The target was a DUF1993 domain-containing protein from the fungus Pseudocercospora, possibly represented here by a single domain.

Target sequence: MPQISLYDTTVPVLVRALEQLQKILRKGEQWVKEQGKPDSTLLEARIAEDMHPLTFQVQSATNTVKDFLTHVGAADDTNLGDNEKTFRQLYDRIDKTIHLLRAAKKSNFVSADTQFTAQTWPYLDFTAAGYVQTYTLPNFFFHHTTAYDVLRAKGVPVGKNDFIGTQDVVKWKL

Its binding site combined two loop regions with neighboring helices. One region held Arg46, Asp50, Met51 and His52, and the other ran from Gln119 to Leu124, including Trp121, Pro122 and Tyr123. The helices contributed Phe56, Tyr135, Asn139, Phe142 and His143.

The starting binder was a 74-residue miniprotein: MRSAAELYVRLKPLIPYMTPEDKRELRELMREAVVIDIDKEHINSEALKQKERELLRKLERFLRRIERKKRRRR

A model of the two together, with the target as the first chain:
Amino acid sequence: MPQISLYDTTVPVLVRALEQLQKILRKGEQWVKEQGKPDSTLLEARIAEDMHPLTFQVQSATNTVKDFLTHVGAADDTNLGDNEKTFRQLYDRIDKTIHLLRAAKKSNFVSADTQFTAQTWPYLDFTAAGYVQTYTLPNFFFHHTTAYDVLRAKGVPVGKNDFIGTQDVVKWKL
Amino acid sequence: MRSAAELYVRLKPLIPYMTPEDKRELRELMREAVVIDIDKEHINSEALKQKERELLRKLERFLRRIERKKRRRR
Repeated sequence: MPQISLYDTTVPVLVRALEQLQKILRKGEQWVKEQGKPDSTLLEARIAEDMHPLTFQVQSATNTVKDFLTHVGAADDTNLGDNEKTFRQLYDRIDKTIHLLRAAKKSNFVSADTQFTAQTWPYLDFTAAGYVQTYTLPNFFFHHTTAYDVLRAKGVPVGKNDFIGTQDVVKWKL
Repeated sequence: MRSAAELYVRLKPLIPYMTPEDKRELRELMREAVVIDIDKEHINSEALKQKERELLRKLERFLRRIERKKRRRR
């Protein structure tokens, strides 16, 4: 079986997912304005009162990507900030994150079996593949899905195809 | 207050003074620390903050106990 690199299992997936996240946020912004409601109706919305708001979900998803790129040697540590209060600021954050992913060079990625220590958890011994499989991808999609669900629960007309969209990225047999 | 990561850094050189049971206890405390760190990105509640404070108190007591073992000889 050919070796699938750490890059091939992460960068294209995350770029597409961030593009889809921006699309559903733009649908949310359009919908909330059509409802004649302030943007805070969505931006401060949360699934439950003890959960974090929509802005935090986008911040966490994008921070997960930035931290991943730093840990695998593909980007310098960059502080994205966590102070977005508008849809436009969220779009700019997503665009910056996509730029980091697209600027990442496959040749700079550590190998999948490279070991490292995450600063937050110095008592855990990660391989790069283990970090991606157990934390990066699950954590990113946790926050990505939560953002979708906040919008959906508020009545924004988003659906599962906004998330999947397989027919947009594979060939048709026509 | 020290974080769980900071307390672990202080505990790491004390590992030679830990029994196998001490090491198992430390691993259980560190597992709880990871769970709390991940859950903080999901839940923003006073109950979770109190759970974290209780964990850090347990880690500090554990650290003091192992420091006493280092000072005492068999």

It met the target through its first helix, its second helix and the loop that followed. Each design was made from, and compared with, the best one so far, called the incumbent. All structures and binding effects described here were computed, and however reasonable they seem, none was measured.

The first design made the binder mutations Ala5→Met + Ile43→Pro. Ala5, in the first helix, had rested on target Pro122, and the loop residue Ile43 on target Asp50. The pair was predicted to impair binding severely. No reliable placement of the binder emerged. Proline restricts the backbone and may have distorted the loop, though the two mutations were not separated.

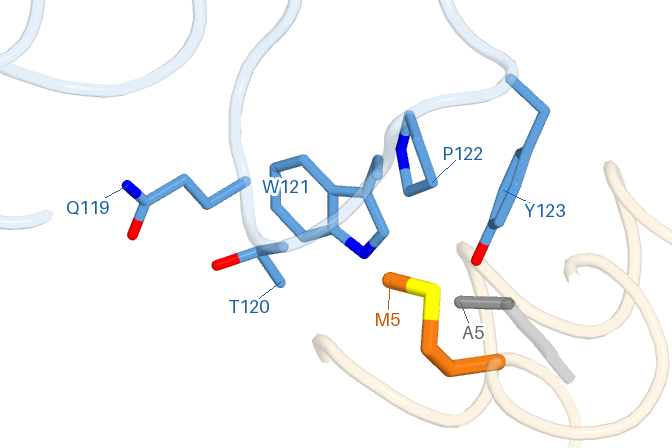
Ala5→Met near target Trp121, Pro122 and Tyr123, with the old side chain gray, the new one orange and target residues blue. The close-ups each come from a single predicted structure, whose polar contacts are dashed; the discussion ignores those that don't recur across predictions.

Asp37→Gly + Lys40→Leu altered the second helix, where Asp37 had lain against target Trp121 and hydrogen-bonded to it, and Lys40 had made a backbone hydrogen bond with target His52. The prediction was impaired binding. Gly37 had no lasting contact, Leu40 only grazed His52, and binder Glu41 switched a hydrogen bond from target Asn139 to Tyr135. The lost bonds, or glycine's tendency to loosen a helix, could explain the cost.

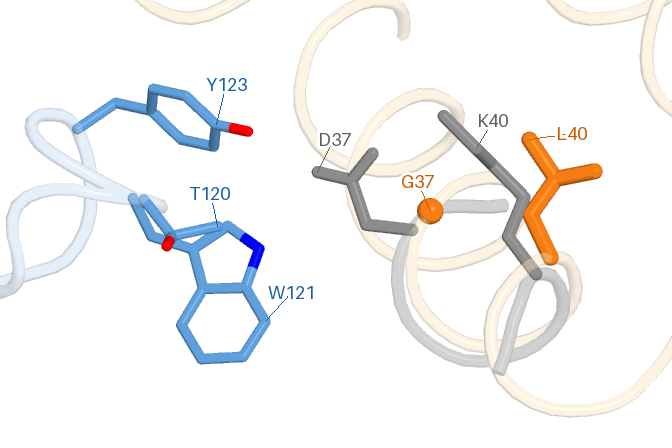
Asp37→Gly + Lys40→Leu, with target Thr120, Trp121 and Tyr123.

In Val34→His + Asn44→Asp, the old valine of the second helix had touched target Trp121 and Tyr123. The loop asparagine had leaned on target His52 and shared a backbone-to-backbone hydrogen bond with Asp50. This design was predicted to improve binding and became the incumbent. Both new residues kept the old contacts. His34 also reached Leu124 and hydrogen-bonded to Tyr123, while Asp44 formed a salt bridge with target Arg46. Nearby, binder Val9 gained contact with Pro122, and Asp37 stopped packing against Trp121. A ring among aromatics and an acid beside an arginine were both plausible sources of the gain.

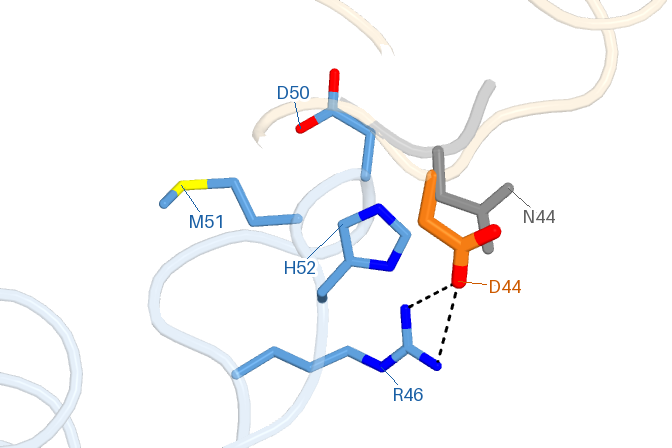
Asn44→Asp beside target Arg46, Asp50, Met51 and His52.

Ile43→Pro + Asp44→Ala replaced the isoleucine lying on target Asp50 and the aspartate paired with Arg46. A large impairment of binding was predicted. Again the complex could not be modelled with confidence. Alanine could not form the salt bridge, but proline at 43 was common to both unresolved complexes, making it the likelier culprit.

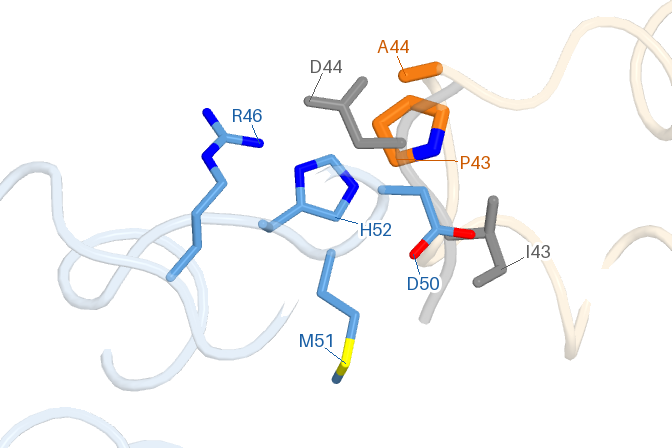
Ile43→Pro + Asp44→Ala near target Arg46, Asp50 and His52.

Next came Tyr8→Glu + Met30→Ala. Tyr8, in the first helix, had covered target Pro122 and Tyr123, and Met30, in the second, had also touched Tyr123. Together the mutations were predicted to impair binding. The binder shifted: Glu8 retained only Pro122, Ala30 met Trp121 and Leu124, and binder Leu11 and Ile15 moved onto Tyr123. Stripping nonpolar surface from around that target ring probably undermined the original fit.

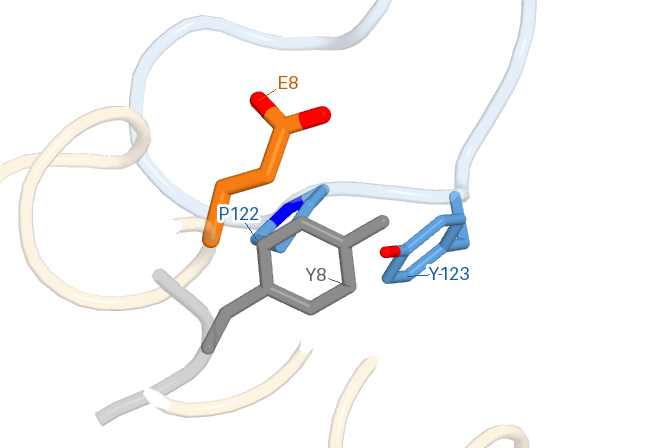
Tyr8→Glu near target Pro122 and Tyr123, with the old binder laid onto the new pose.

Ala5→Val + Ile43→Met returned to the residues facing target Pro122 and Asp50, respectively. Predicted binding was greatly impaired. Val5 added contact with Thr120, but Met43 only brushed Asp50, Met51 and His52, and binder Glu41 lost its bond to Asn139. Branched isoleucine may have shaped the loop better than flexible methionine, although valine, a poorer helix former than alanine, could also have contributed.

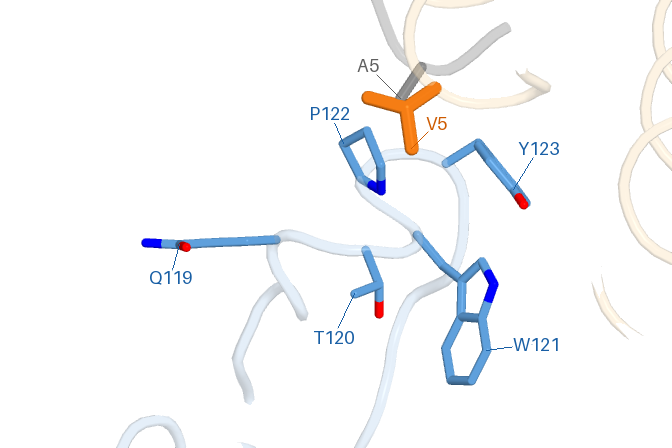
Ala5→Val beside target Thr120, Trp121 and Pro122.

Ala5→Met + His34→Asn changed the alanine on target Pro122 and the histidine spanning Trp121, Tyr123 and Leu124. This combination was predicted to impair binding. Met5 still touched Pro122, whereas Asn34 touched only Tyr123 and lacked the hydrogen bond, suggesting that a small amide covered this patch poorly. Since a complex formed with Met5, that mutation alone was unlikely to explain the first design's result.

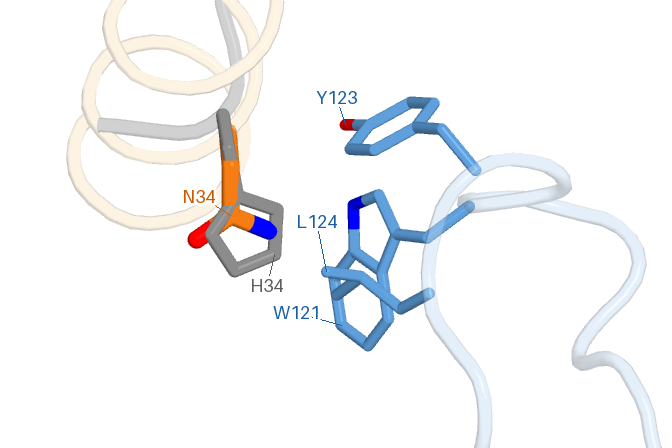
His34→Asn facing target Trp121, Tyr123 and Leu124.

Tyr8→Glu + His42→Leu removed the ring over target Pro122 and Tyr123, along with a second-helix histidine that had touched target Met51 and Phe142. The calculation predicted a severe impairment of binding. Leu42 kept both of the histidine's partners, but Glu8 again missed Tyr123, and His34 lost its hydrogen bond there. A charge seemed ill suited to this nonpolar patch, though leucine may have added to the damage.

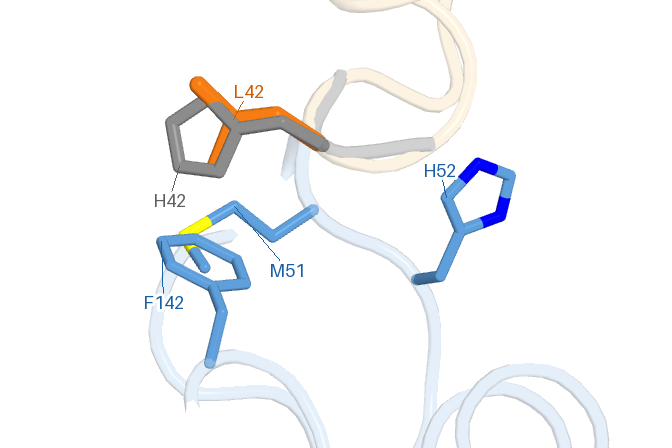
His42→Leu near target Met51, His52 and Phe142.

With Tyr8→Ile + Asp44→His, the binder gave up the tyrosine on target Pro122 and Tyr123 and the acid facing Arg46. Binding was predicted to be impaired. Ile8 reached only Tyr123, from which binder His34 disengaged. His44 kept the backbone bond to Asp50 and hydrogen-bonded to Arg46 and the Met51 backbone. Either the reduced coverage at position 8 or the missing salt bridge might have been responsible.

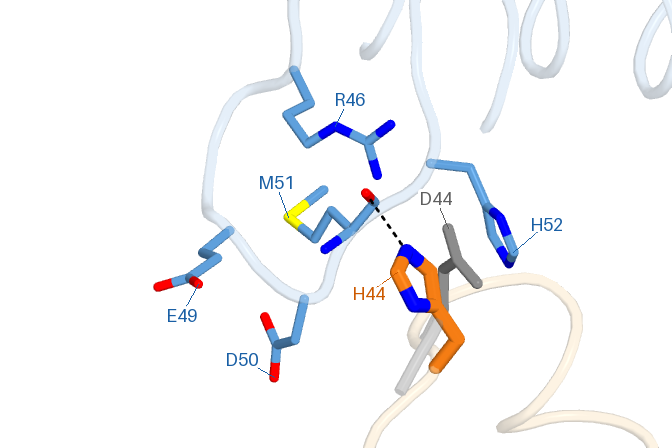
Asp44→His among target Arg46, Asp50, Met51 and His52.

Tyr8→Leu + Ala33→Val exchanged the same tyrosine and a second-helix alanine that had scarcely reached target Tyr123. The result was a predicted impairment of binding. Leu8, Val33 and Asp37 all engaged Tyr123, but position 8 lost Pro122. As with isoleucine, being hydrophobic appeared insufficient without the breadth of a ring.

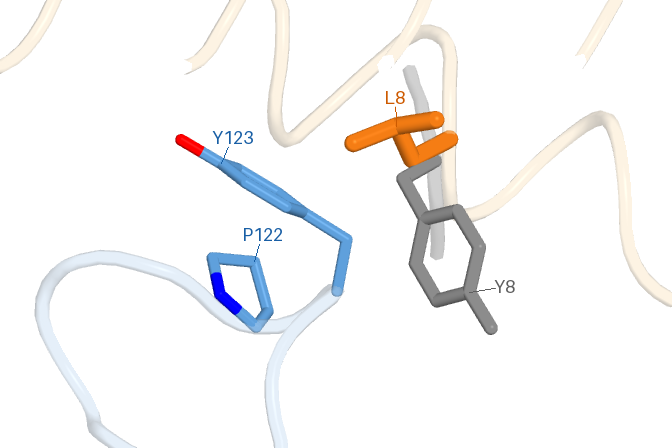
Tyr8→Leu beside target Pro122 and Tyr123.

In His42→Met + Asp44→His, the outgoing histidine had touched target Met51 and Phe142, and the aspartate had engaged Arg46, Asp50 and His52. Predicted binding was essentially unchanged, and the incumbent stayed. Met42 preserved the histidine's contacts, while His44 again bonded to Arg46 and the Asp50 and Met51 backbones. These bonds may have compensated for the salt bridge, which pointed to Ile8 as the more probable liability in the earlier His44 design.

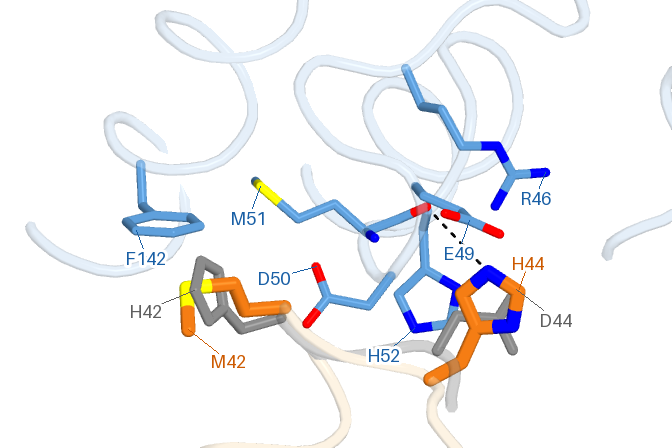
His42→Met + Asp44→His, with target Arg46, Asp50, Met51, His52 and Phe142.

Met30→Phe + His42→Ala replaced the methionine against target Tyr123 and the histidine against Met51 and Phe142. The pair was predicted to improve binding, and both mutations passed into the new incumbent. Phe30 stayed on Tyr123 and Ala42 retained only Phe142. Meanwhile Val9 left Pro122, Ile43 left Asp50, and His34 lost its hydrogen bond to Tyr123. The contacts therefore did not explain the gain, though ring-to-ring packing or alanine's preference for helices might have helped.

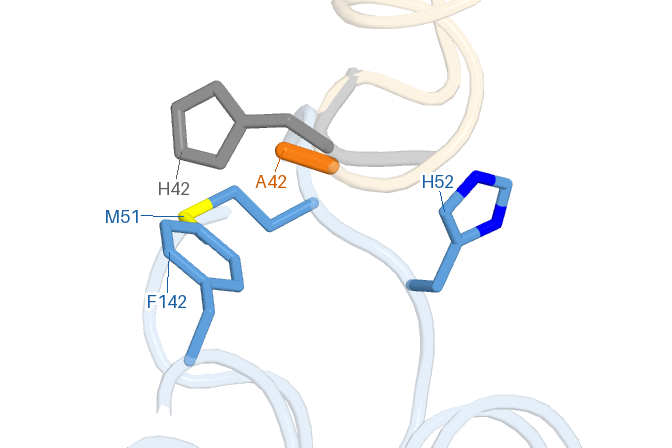
His42→Ala near target Met51, His52 and Phe142.

Tyr8→Trp + Thr19→Ser combined a change over target Pro122 and Tyr123 with one at a binder loop residue that had no persistent target contact. Little effect on binding was predicted. Trp8 covered both of the tyrosine's partners and Ser19 remained unengaged, so one aromatic apparently could stand in for the other.

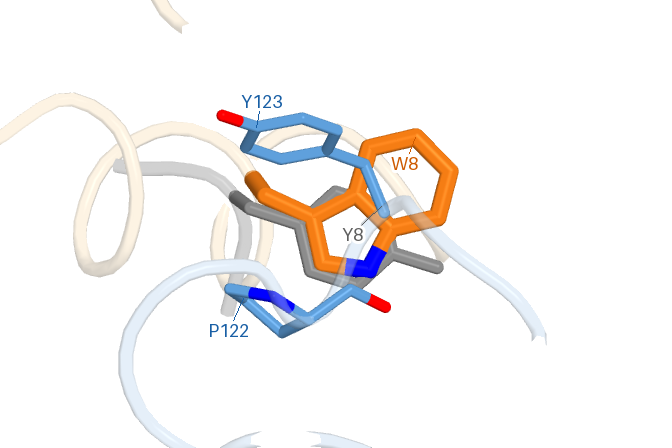
Tyr8→Trp, from the design with Ser19, against target Pro122 and Tyr123.

Tyr8→Trp + Pro20→Glu paired the same mutation with a change to a second-helix proline that had stayed off the interface. Binding was predicted to remain about level. Glu20 found no stable partner. Trp8 kept its packing and this time hydrogen-bonded to the target's Pro122 backbone, without evident benefit.

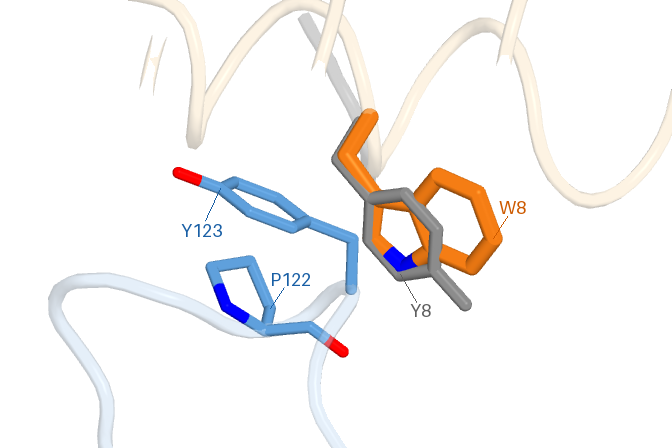
Tyr8→Trp, from the design with Glu20, beside target Pro122 and Tyr123.

Glu41→Phe + Asp44→Ser altered the salt-bridging aspartate and a second-helix glutamate that, in this incumbent, only skimmed target His52, Phe56, Asn139 and His143. These mutations were predicted to impair binding. Phe41 made only glancing contacts, and Ser44 held Asp50 and His52 but lost Arg46. Unlike histidine, serine offered no substitute for the salt bridge, a likely cost, though phenylalanine may also have suited its partly polar surroundings poorly.

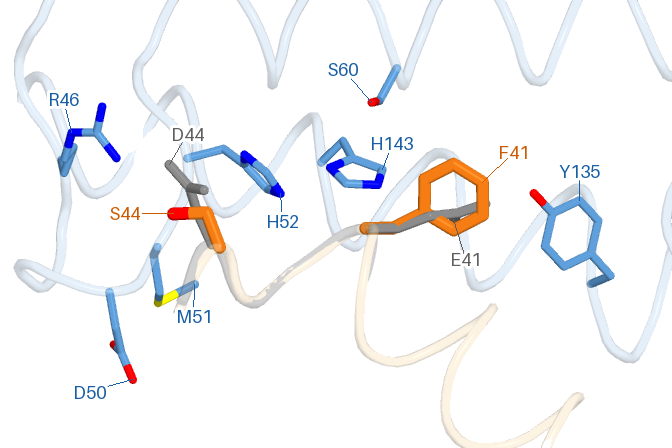
Glu41→Phe + Asp44→Ser, with target Arg46, Asp50, His52, Tyr135 and His143.

Tyr8→Trp + Val9→Arg changed the tyrosine on target Pro122 and Tyr123 and its neighbor, which no longer touched the target consistently. No appreciable change in binding was predicted. Trp8 again covered both residues, and Arg9 hydrogen-bonded to the target's Gln119 backbone. Such a peripheral bond probably gained little over one with water.

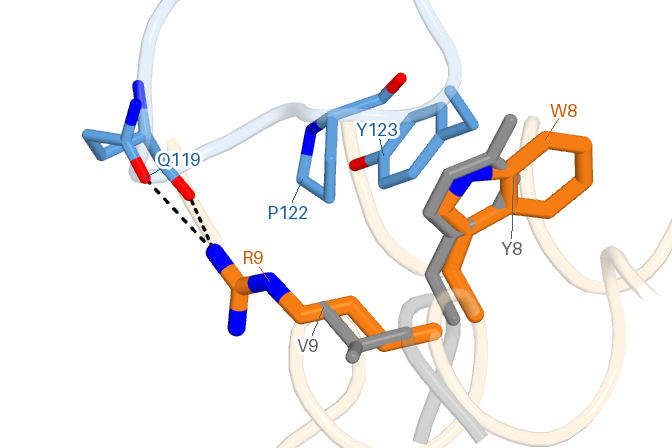
Tyr8→Trp + Val9→Arg near target Gln119, Pro122 and Tyr123.

The best design overall carried Met30→Phe + Val34→His + His42→Ala + Asn44→Asp. It had a confidently modelled interface and was predicted to improve binding greatly over the start.

Final sequence: MRSAAELYVRLKPLIPYMTPEDKRELRELFREAHVIDIDKEAIDSEALKQKERELLRKLERFLRRIERKKRRRR

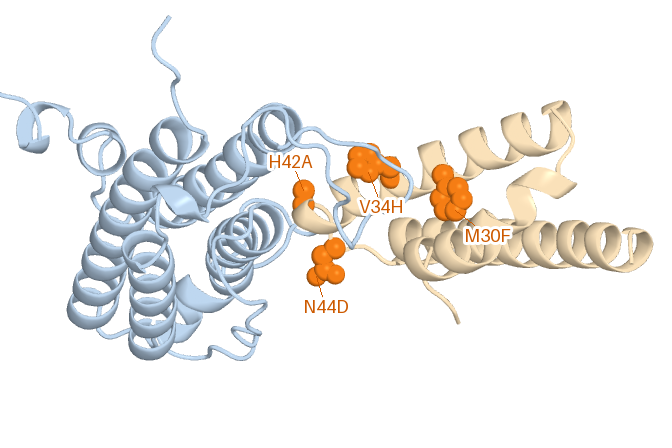
The whole final complex, with the target pale blue, the binder pale orange and side chains that differ from the start as orange spheres.

For this target, the predictions favored broad coverage of the loop bearing Trp121, Pro122 and Tyr123. On the binder, that meant tyrosine or tryptophan at 8, phenylalanine at 30 and histidine at 34, supported by a small Ala5 on Pro122 and by Asp37 and Ile38 on Trp121. At the other loop region, they favored backbone hydrogen bonds from positions 40 and 44, with a side chain at 44 that engaged target Arg46, either aspartate or apparently histidine. Alanine sufficed at 42, against target Phe142, and isoleucine was best retained at 43.

The predictions disfavored proline or methionine at 43, acidic or aliphatic residues at 8, and short replacements at 30, 34, 37 and 44, while extra peripheral hydrogen bonds brought no clear reward. Because every design changed two residues, each of these single-position preferences remained an inference.